Engineer: The target is human SH2 domain-containing protein 1B: MDLPYYHGRLTKQDCETLLLKEGVDGNFLLRDSESIPGVLCLCVSFKNIVYTYRIFREKHGYYRIQTAEGSPKQVFPSLKELISKFEKPNQGMVVHLLKPIKRTSPSLRWRGLKLELETFVNSNSDYVDVLP

The starting minibinder is: SEEARRRNREKMARTAALIREYFADVPLSPEIRRLGERAIAYAEADDAFHLLPLLSGFINERRRAVRESGSPESAAKLHDFLERLLDIVSAGDD

The two are predicted to dock like this:
């Protein structure tokens, strides 16, 4: 599967770490279900909770997203079309899909960590309290 | 490039070793230990993309726990860890 927001066997807990890092709504990714082989999980952040929607593989390469009992089935010819539908507001998810969490280059991530560490190290050594 | 990939693998290996050293020296809550263990696992799998968010989570949760403890010893050990990690991350940036 060649989608930049597909993370494979990423665990539920690691998924939550990735999705909740920025503290915003509508960050999303796809991962494998930990419990059911062949099932995908579409995970989205909303109000600092990760909501997970199961996606089942159907015959002929179609995908079905799990819907409430009694609701019409929603089936799509591709994951890309499924994602596109739920990028629209008011389609039945807790929040519409806003930002795909994609894999990025390691060099950019190392640079980001370096800046974060510089802040932590300098704050601990240079911090003084204003006395009353 | 191949040199950039080698440098990246070296940083990940040194990061994993540093986390293991910290585990041996410092008692950690189960959740903080889990984050560090996941970071080590990603480092050993040559997966910088997933390593770095887990490592950031590990650092942030450990910083919170040390602040809440008020322990100068714990703060000093964490500061040493962060300085050594910064050295690892900064290697080859000249």
């Amino acid at each position: 599967m060649d989608l930049p927001y597909y993370h494979g066997r990423l665990t539920k807990q690691d998924c939550e770490t990735l999705l909740l890092k920025e503290g915003v709504d509508g960050n999303f990714l796809l991962r494998d279900s930990e419990s059911i082989p062949g099932v995908l999980c579409l995970c989205v952040s909303f109000k600092n909770i990760v909501y997970t929607y199961r996606i089942f593989r159907e015959k002929h390469g179609y995908y079905r997203i799990q819907t409430a009992e009694g609701s019409p089935k929603q089936v799509f010819p591709s994951l890309k079309e499924l994602i596109s539908k739920f990028e629209k507001p008011n389609q039945g998810m807790v929040v519409h899909l806003l930002k795909p969490i994609k894999r990025t280059s390691p060099s950019l991530r190392w640079r980001g960590l370096k800046l974060e560490l510089e802040t932590f190290v300098n704050s601990n050594s240079d911090y003084v309290d204003v006395l009353p | 490039s191949e040199e950039a990939r080698r440098r990246n693998r070296e940083k990940m290996a040194r990061t994993a070793a540093l986390i293991r050293e910290y585990f041996a020296d410092v008692p950690l809550s189960p959740e903080i230990r889990r984050l560090g263990e996941r970071a080590i696992a990603y480092a050993e799998a040559d997966d910088a993309f997933h390593l770095l968010p887990l490592l950031s989570g590990f650092i942030n949760e450990r910083r919170r726990a040390v602040r809440e403890s008020g322990s100068p010893e714990s703060a000093a050990k964490l500061h040493d860890f962060l300085e050594r990690l910064l050295d690892i991350v900064s290697a080859g940036d000249d």

Analyst: Every structure here is computed, and every binding outcome is inferred from those predictions, not measured.

Engineer: What about N to G at position 60 of the binder? N60 only grazes target F120.

Analyst: Predicted binding is about the same, so the starting sequence remains the working design. G60 makes no lasting contact, and there was little to lose.

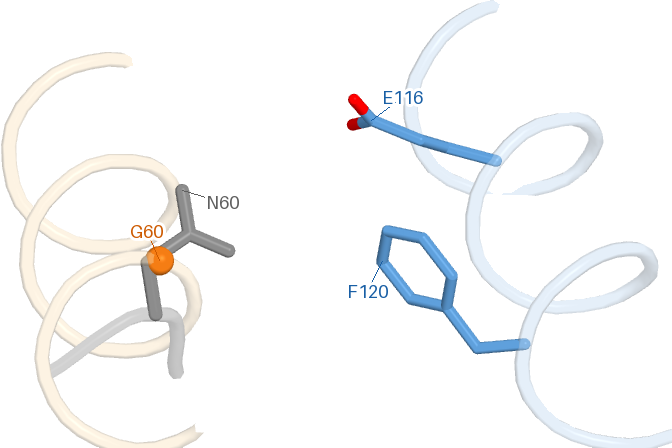
N to G at position 60 near target E116 and F120, with the old side chain gray, the new one orange and target residues blue. Here and below, any dashes link polar atoms that lie close in one sampled model; some don't hold up in repeat predictions, and the text doesn't count them.

Engineer: And S to D at position 90? S90 brushes target K114.

Analyst: This is expected to be a comparable binder, so S90 stays. D90 forms a salt bridge with target K114 but sits near E118, whose like charge may cancel the benefit.

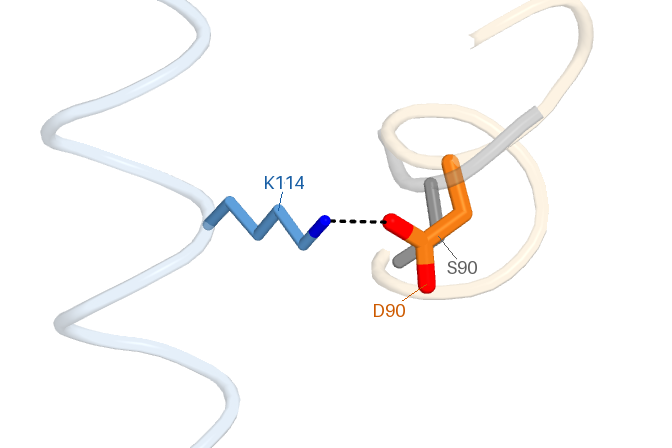
S to D at position 90, beside target K114.

Engineer: Take F to Y at position 49, G to I at position 57 and E to R at position 83. F49 lies against target H7, K102 through T104 and R109, G57 has no steady partner, and E83 touches target V121.

Analyst: The variant is expected to be a stronger binder and becomes the working design. Y49 meets target R103, T104 and P106, R83 keeps target V121, and I57 reaches target T17 and K21. Isoleucine may fill a gap and steady the binder's third helix, but no mutation is isolated.

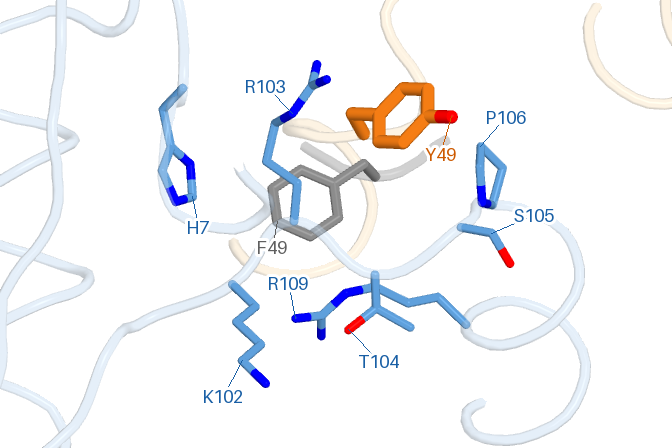
F to Y at position 49, among target H7, K102 through P106 and R109.

Engineer: How about N to Q at position 8, H to Q at position 50 and S to A at position 74? N8 and H50 hydrogen-bond to target W110 and H7, respectively, while S74 has no stable contact.

Analyst: No real change in binding is expected, and the mutations are dropped. Q8 still bonds to target W110 and Q50 to the backbone of target H7, so the amides probably serve as equivalents.

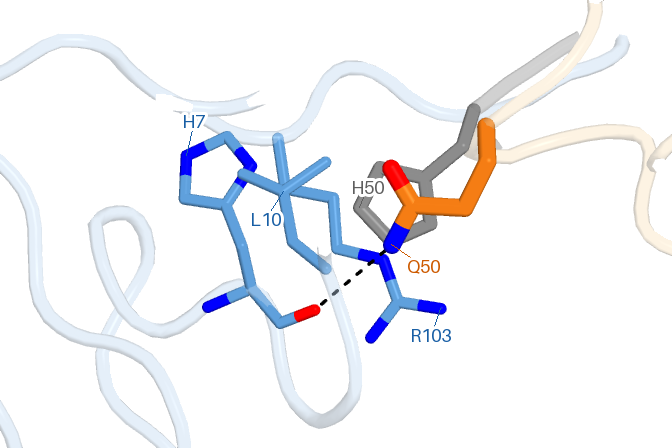
H to Q at position 50, with target H7, L10 and R103.

Engineer: Consider R to K at position 34, A to F at position 48 and D to Q at position 93. R34 and D93 form salt bridges with target D14 and K114, and A48 touches target P106.

Analyst: A much weaker binder is expected. F48 spreads over target P106, R109 and W110, but both bridges vanish, and binder R38 and Y42 also lose their bonds to target D14. Those polar losses plausibly outweigh the added packing.

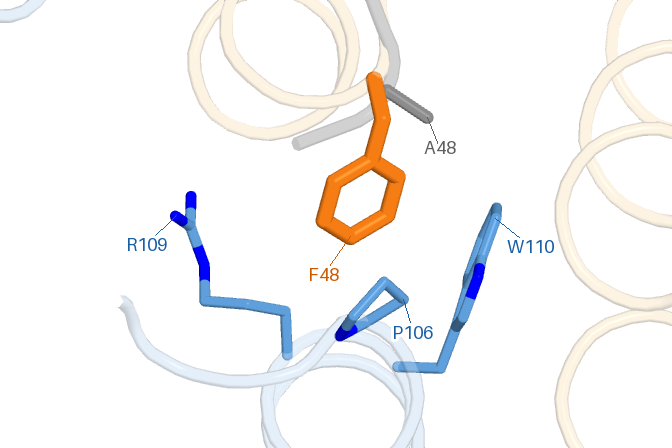
A to F at position 48, with target P106, R109 and W110.

Engineer: What of Y to L at position 42, L to H at position 54 and I to H at position 57? The old residues together cover target D14, T17 and K21.

Analyst: This too is expected to be a far weaker binder. The pose shifts, putting H54 on target R9 and H57 on target T11, while binder R38 leaves target D14. Losing the tyrosine hydroxyl and two hydrophobic side chains may unseat this patch.

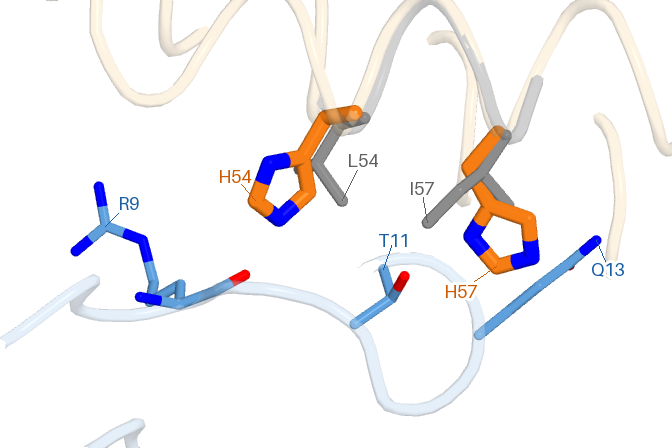
L to H at position 54 and I to H at position 57, near target R9, T11 and Q13, with the old binder overlaid on the new pose.

Engineer: And L to E at position 52, N to F at position 60 and L to M at position 85? L52 rests on target P106, R109 and W110, N60 skims target F120, and L85 meets target L117.

Analyst: The expectation is a weaker binder. E52 bridges to target R109 but leaves P106 and W110 and nears the target's acidic E116, probably a poor trade. F60 finds no steady partner, and M85 keeps target L117.

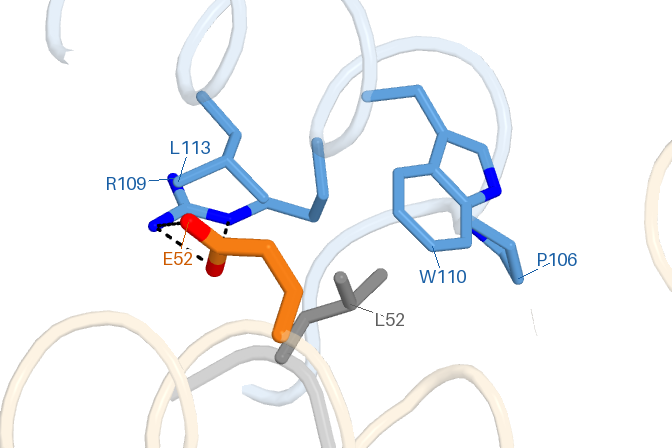
L to E at position 52, with target P106, R109, W110 and L113.

Engineer: Take M to L at position 12, R to E at position 34, Y to G at position 49 and P to V at position 53. Their respective target partners are W110, faintly; Q13 and D14; R103, T104 and P106; and R109.

Analyst: That variant is expected to be a much weaker binder. E34 loses the bridge to target D14 and G49 hardly reaches the target, while L12 and V53 keep similar contacts. The charge reversal and missing ring are the likeliest causes.

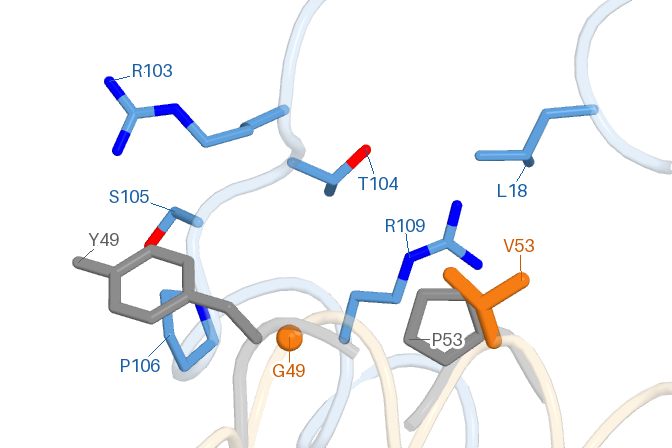
Y to G at position 49 and P to V at position 53, with target L18, R103 through P106 and R109.

Engineer: What does N to G at position 60 do in the current working design? N60 still grazes target F120.

Analyst: Here a stronger binder is expected, and the mutation is kept. G60 has no stable contact, while binder P53 and L54 pick up target L18. The helix may settle differently, but the contacts don't explain why glycine helps only now.

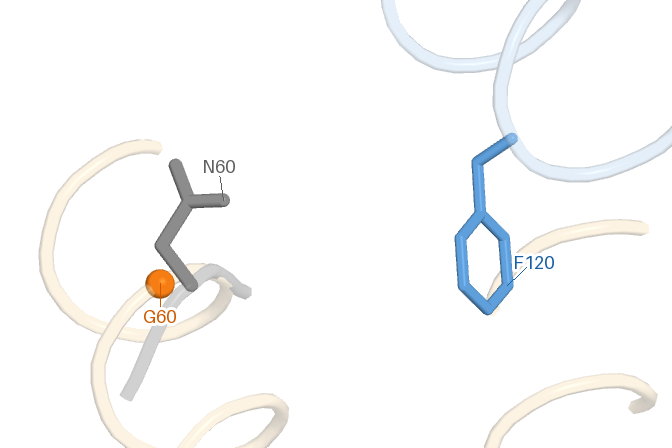
N to G at position 60, near target F120.

Engineer: How about Y to F at position 22, L to M at position 51, S to L at position 74 and D to E at position 87? Only L51 has a steady partner, target W110.

Analyst: This is expected to be a stronger binder, and all four carry forward. M51 still lies against target W110 and the others remain unengaged, so the contacts leave the gain unexplained.

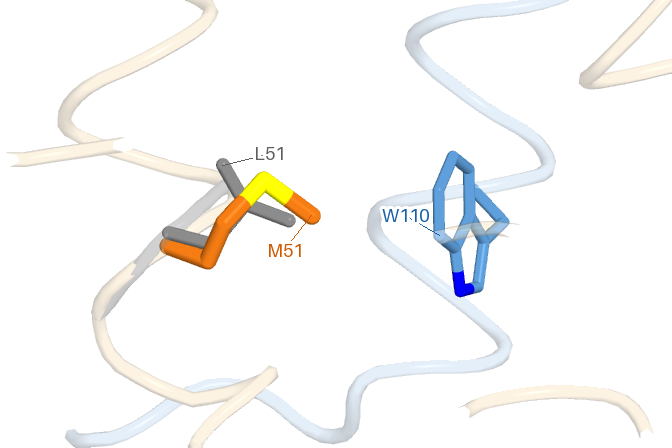
L to M at position 51, beside target W110.

Engineer: Consider H to Q at position 50, M to Y at position 51 and L to S at position 54. H50 contacts target H7 and L10, M51 meets target W110, and L54 brushes target D14, T17 and L18.

Analyst: The predictions point to a far weaker binder. Y51 keeps target W110, but Q50 loses the hydrogen bond, S54 disengages, and binder R34 loses target D14. Glutamine at 50 was tolerated earlier, which casts suspicion on the other mutations or the combination.

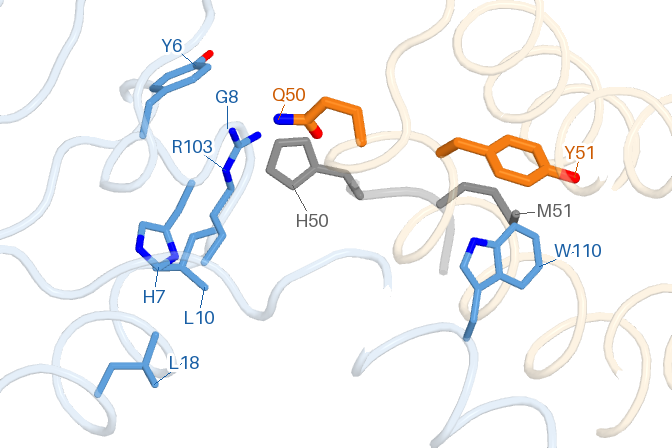
H to Q at position 50 and M to Y at position 51, with target residues including H7, L10 and W110.

Engineer: And I to Y at position 57? I57 sits against target T17 and K21.

Analyst: It is expected to be a weaker binder. Y57 keeps target T17 but loses K21, suggesting the ring fits less well than a compact aliphatic group.

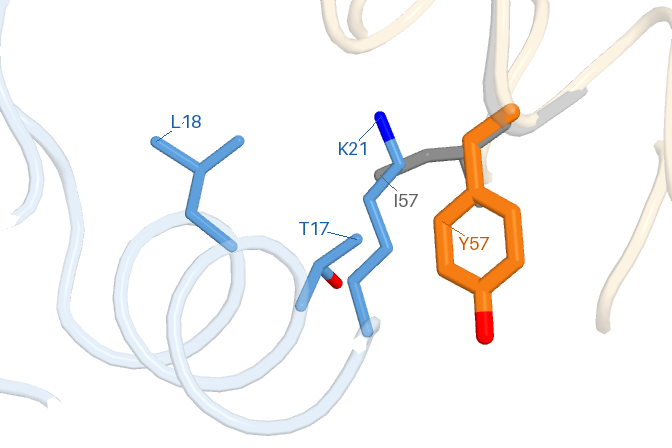
I to Y at position 57, with target T17, L18 and K21.

Engineer: What about M to K at position 51, where methionine touches target W110?

Analyst: A much weaker binder is expected. No reliable pose emerges, so new contacts can't be read. A charge is probably costly where leucine and methionine both offer hydrophobic packing.

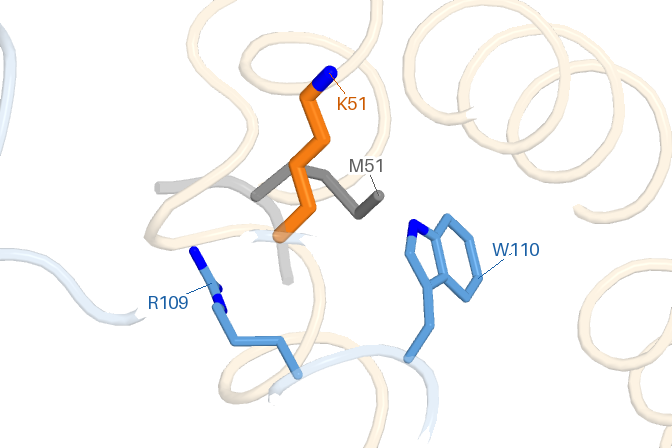
M to K at position 51, with target R109 and W110.

Engineer: Take I to T at position 32, P to V at position 53 and L to F at position 54. I32 has no steady partner, P53 touches target L18 and R109, and L54 skims target D14, T17 and L18.

Analyst: Expected to be a slightly stronger binder, this becomes the working design. F54 packs against all three residues leucine only skimmed, and V53 keeps target L18. The larger ring may fill that space, though its effect isn't isolated.

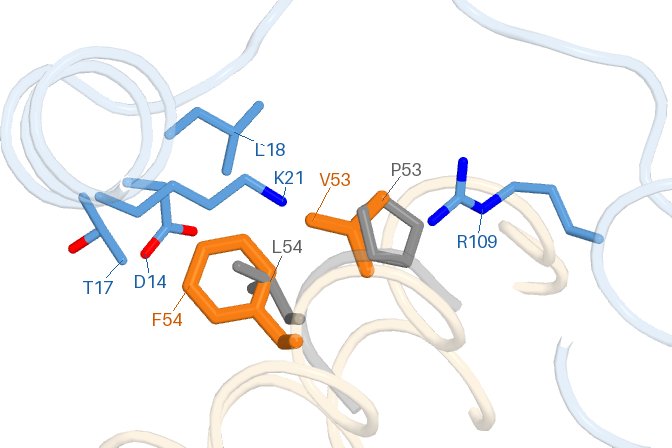
L to F at position 54 and P to V at position 53, with target D14, T17, L18, K21 and R109.

Engineer: And H to F at position 79? H79 rests on target V121.

Analyst: Predicted binding holds about level, so H79 stays. F79 adds target N124 and Y127, but contacts so near the chain's end may be too mobile to matter.

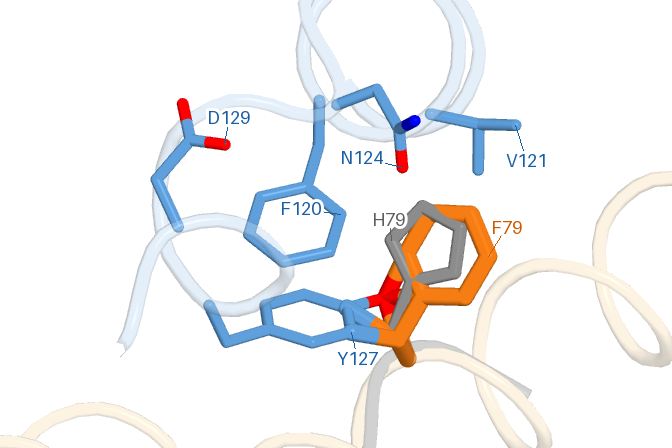
H to F at position 79, with target F120, V121, N124, Y127 and D129.

Engineer: How about N to T at position 8, R to K at position 38, S to Y at position 56 and H to I at position 79? N8, R38 and H79 engage target W110, D14 and V121, respectively, and S56 is unengaged.

Analyst: This variant is expected to be a weaker binder. K38 keeps the salt bridge and Y56 bonds to target E116, but T8 loses the hydrogen bond and I79 trades target V121 for N124. Either loss could contribute.

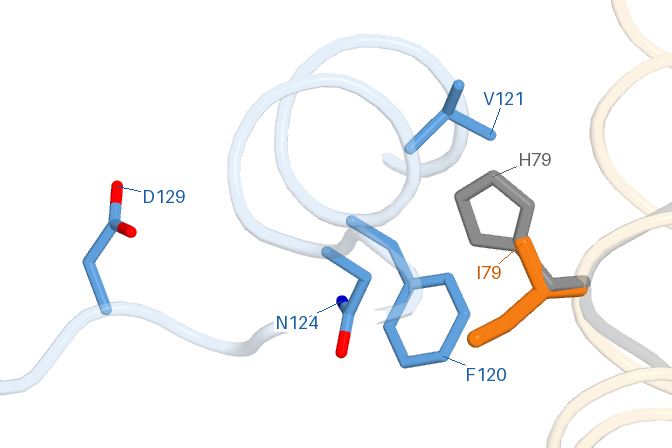
H to I at position 79, with target F120, V121, N124 and D129.

Engineer: Which design comes out best?

Analyst: The working design that gained T32, V53 and F54, expected to be a far stronger binder than the start: SEEARRRNREKMARTAALIREFFADVPLSPETRRLGERAIAYAEADDAYHMLVFLSIFIGERRRAVRESGSPELAAKLHDFLRRLLEIVSAGDD

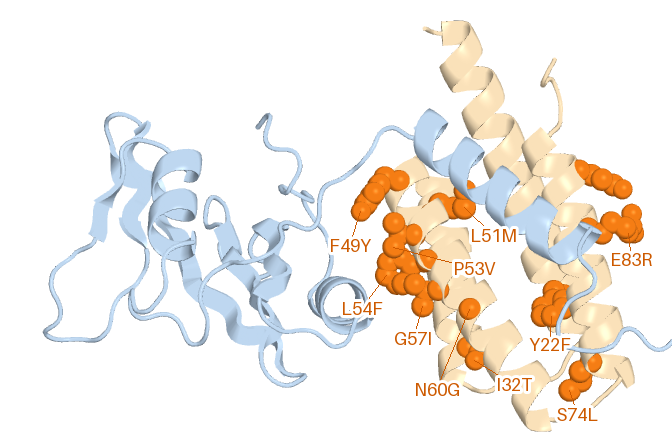
The final complex, with the target pale blue, the binder pale orange and side chains changed from the start as orange spheres.

Engineer: What does this target want from a binder?

Analyst: The predictions favor positive charges and a hydrogen-bond donor around target D14, supplied by R34, R38 and Y42 on the binder's second helix. On the third helix, they favor an aromatic at 49 along the target's K102 to T104 loop, hydrophobic residues at 51 and 52 against target W110, and hydrophobic bulk at 54 and 57 facing target T17, L18 and K21. The fourth helix lays L82, L85, L86 and V89 along the target's W110 to V121 stretch, and binder D93 pairs with target K114.

They disfavor lysine at binder position 51 and tyrosine at 57. Combined variants also argue against polar residues at 52 or 54, removing the ring at 49, and disturbing the bonds to target D14.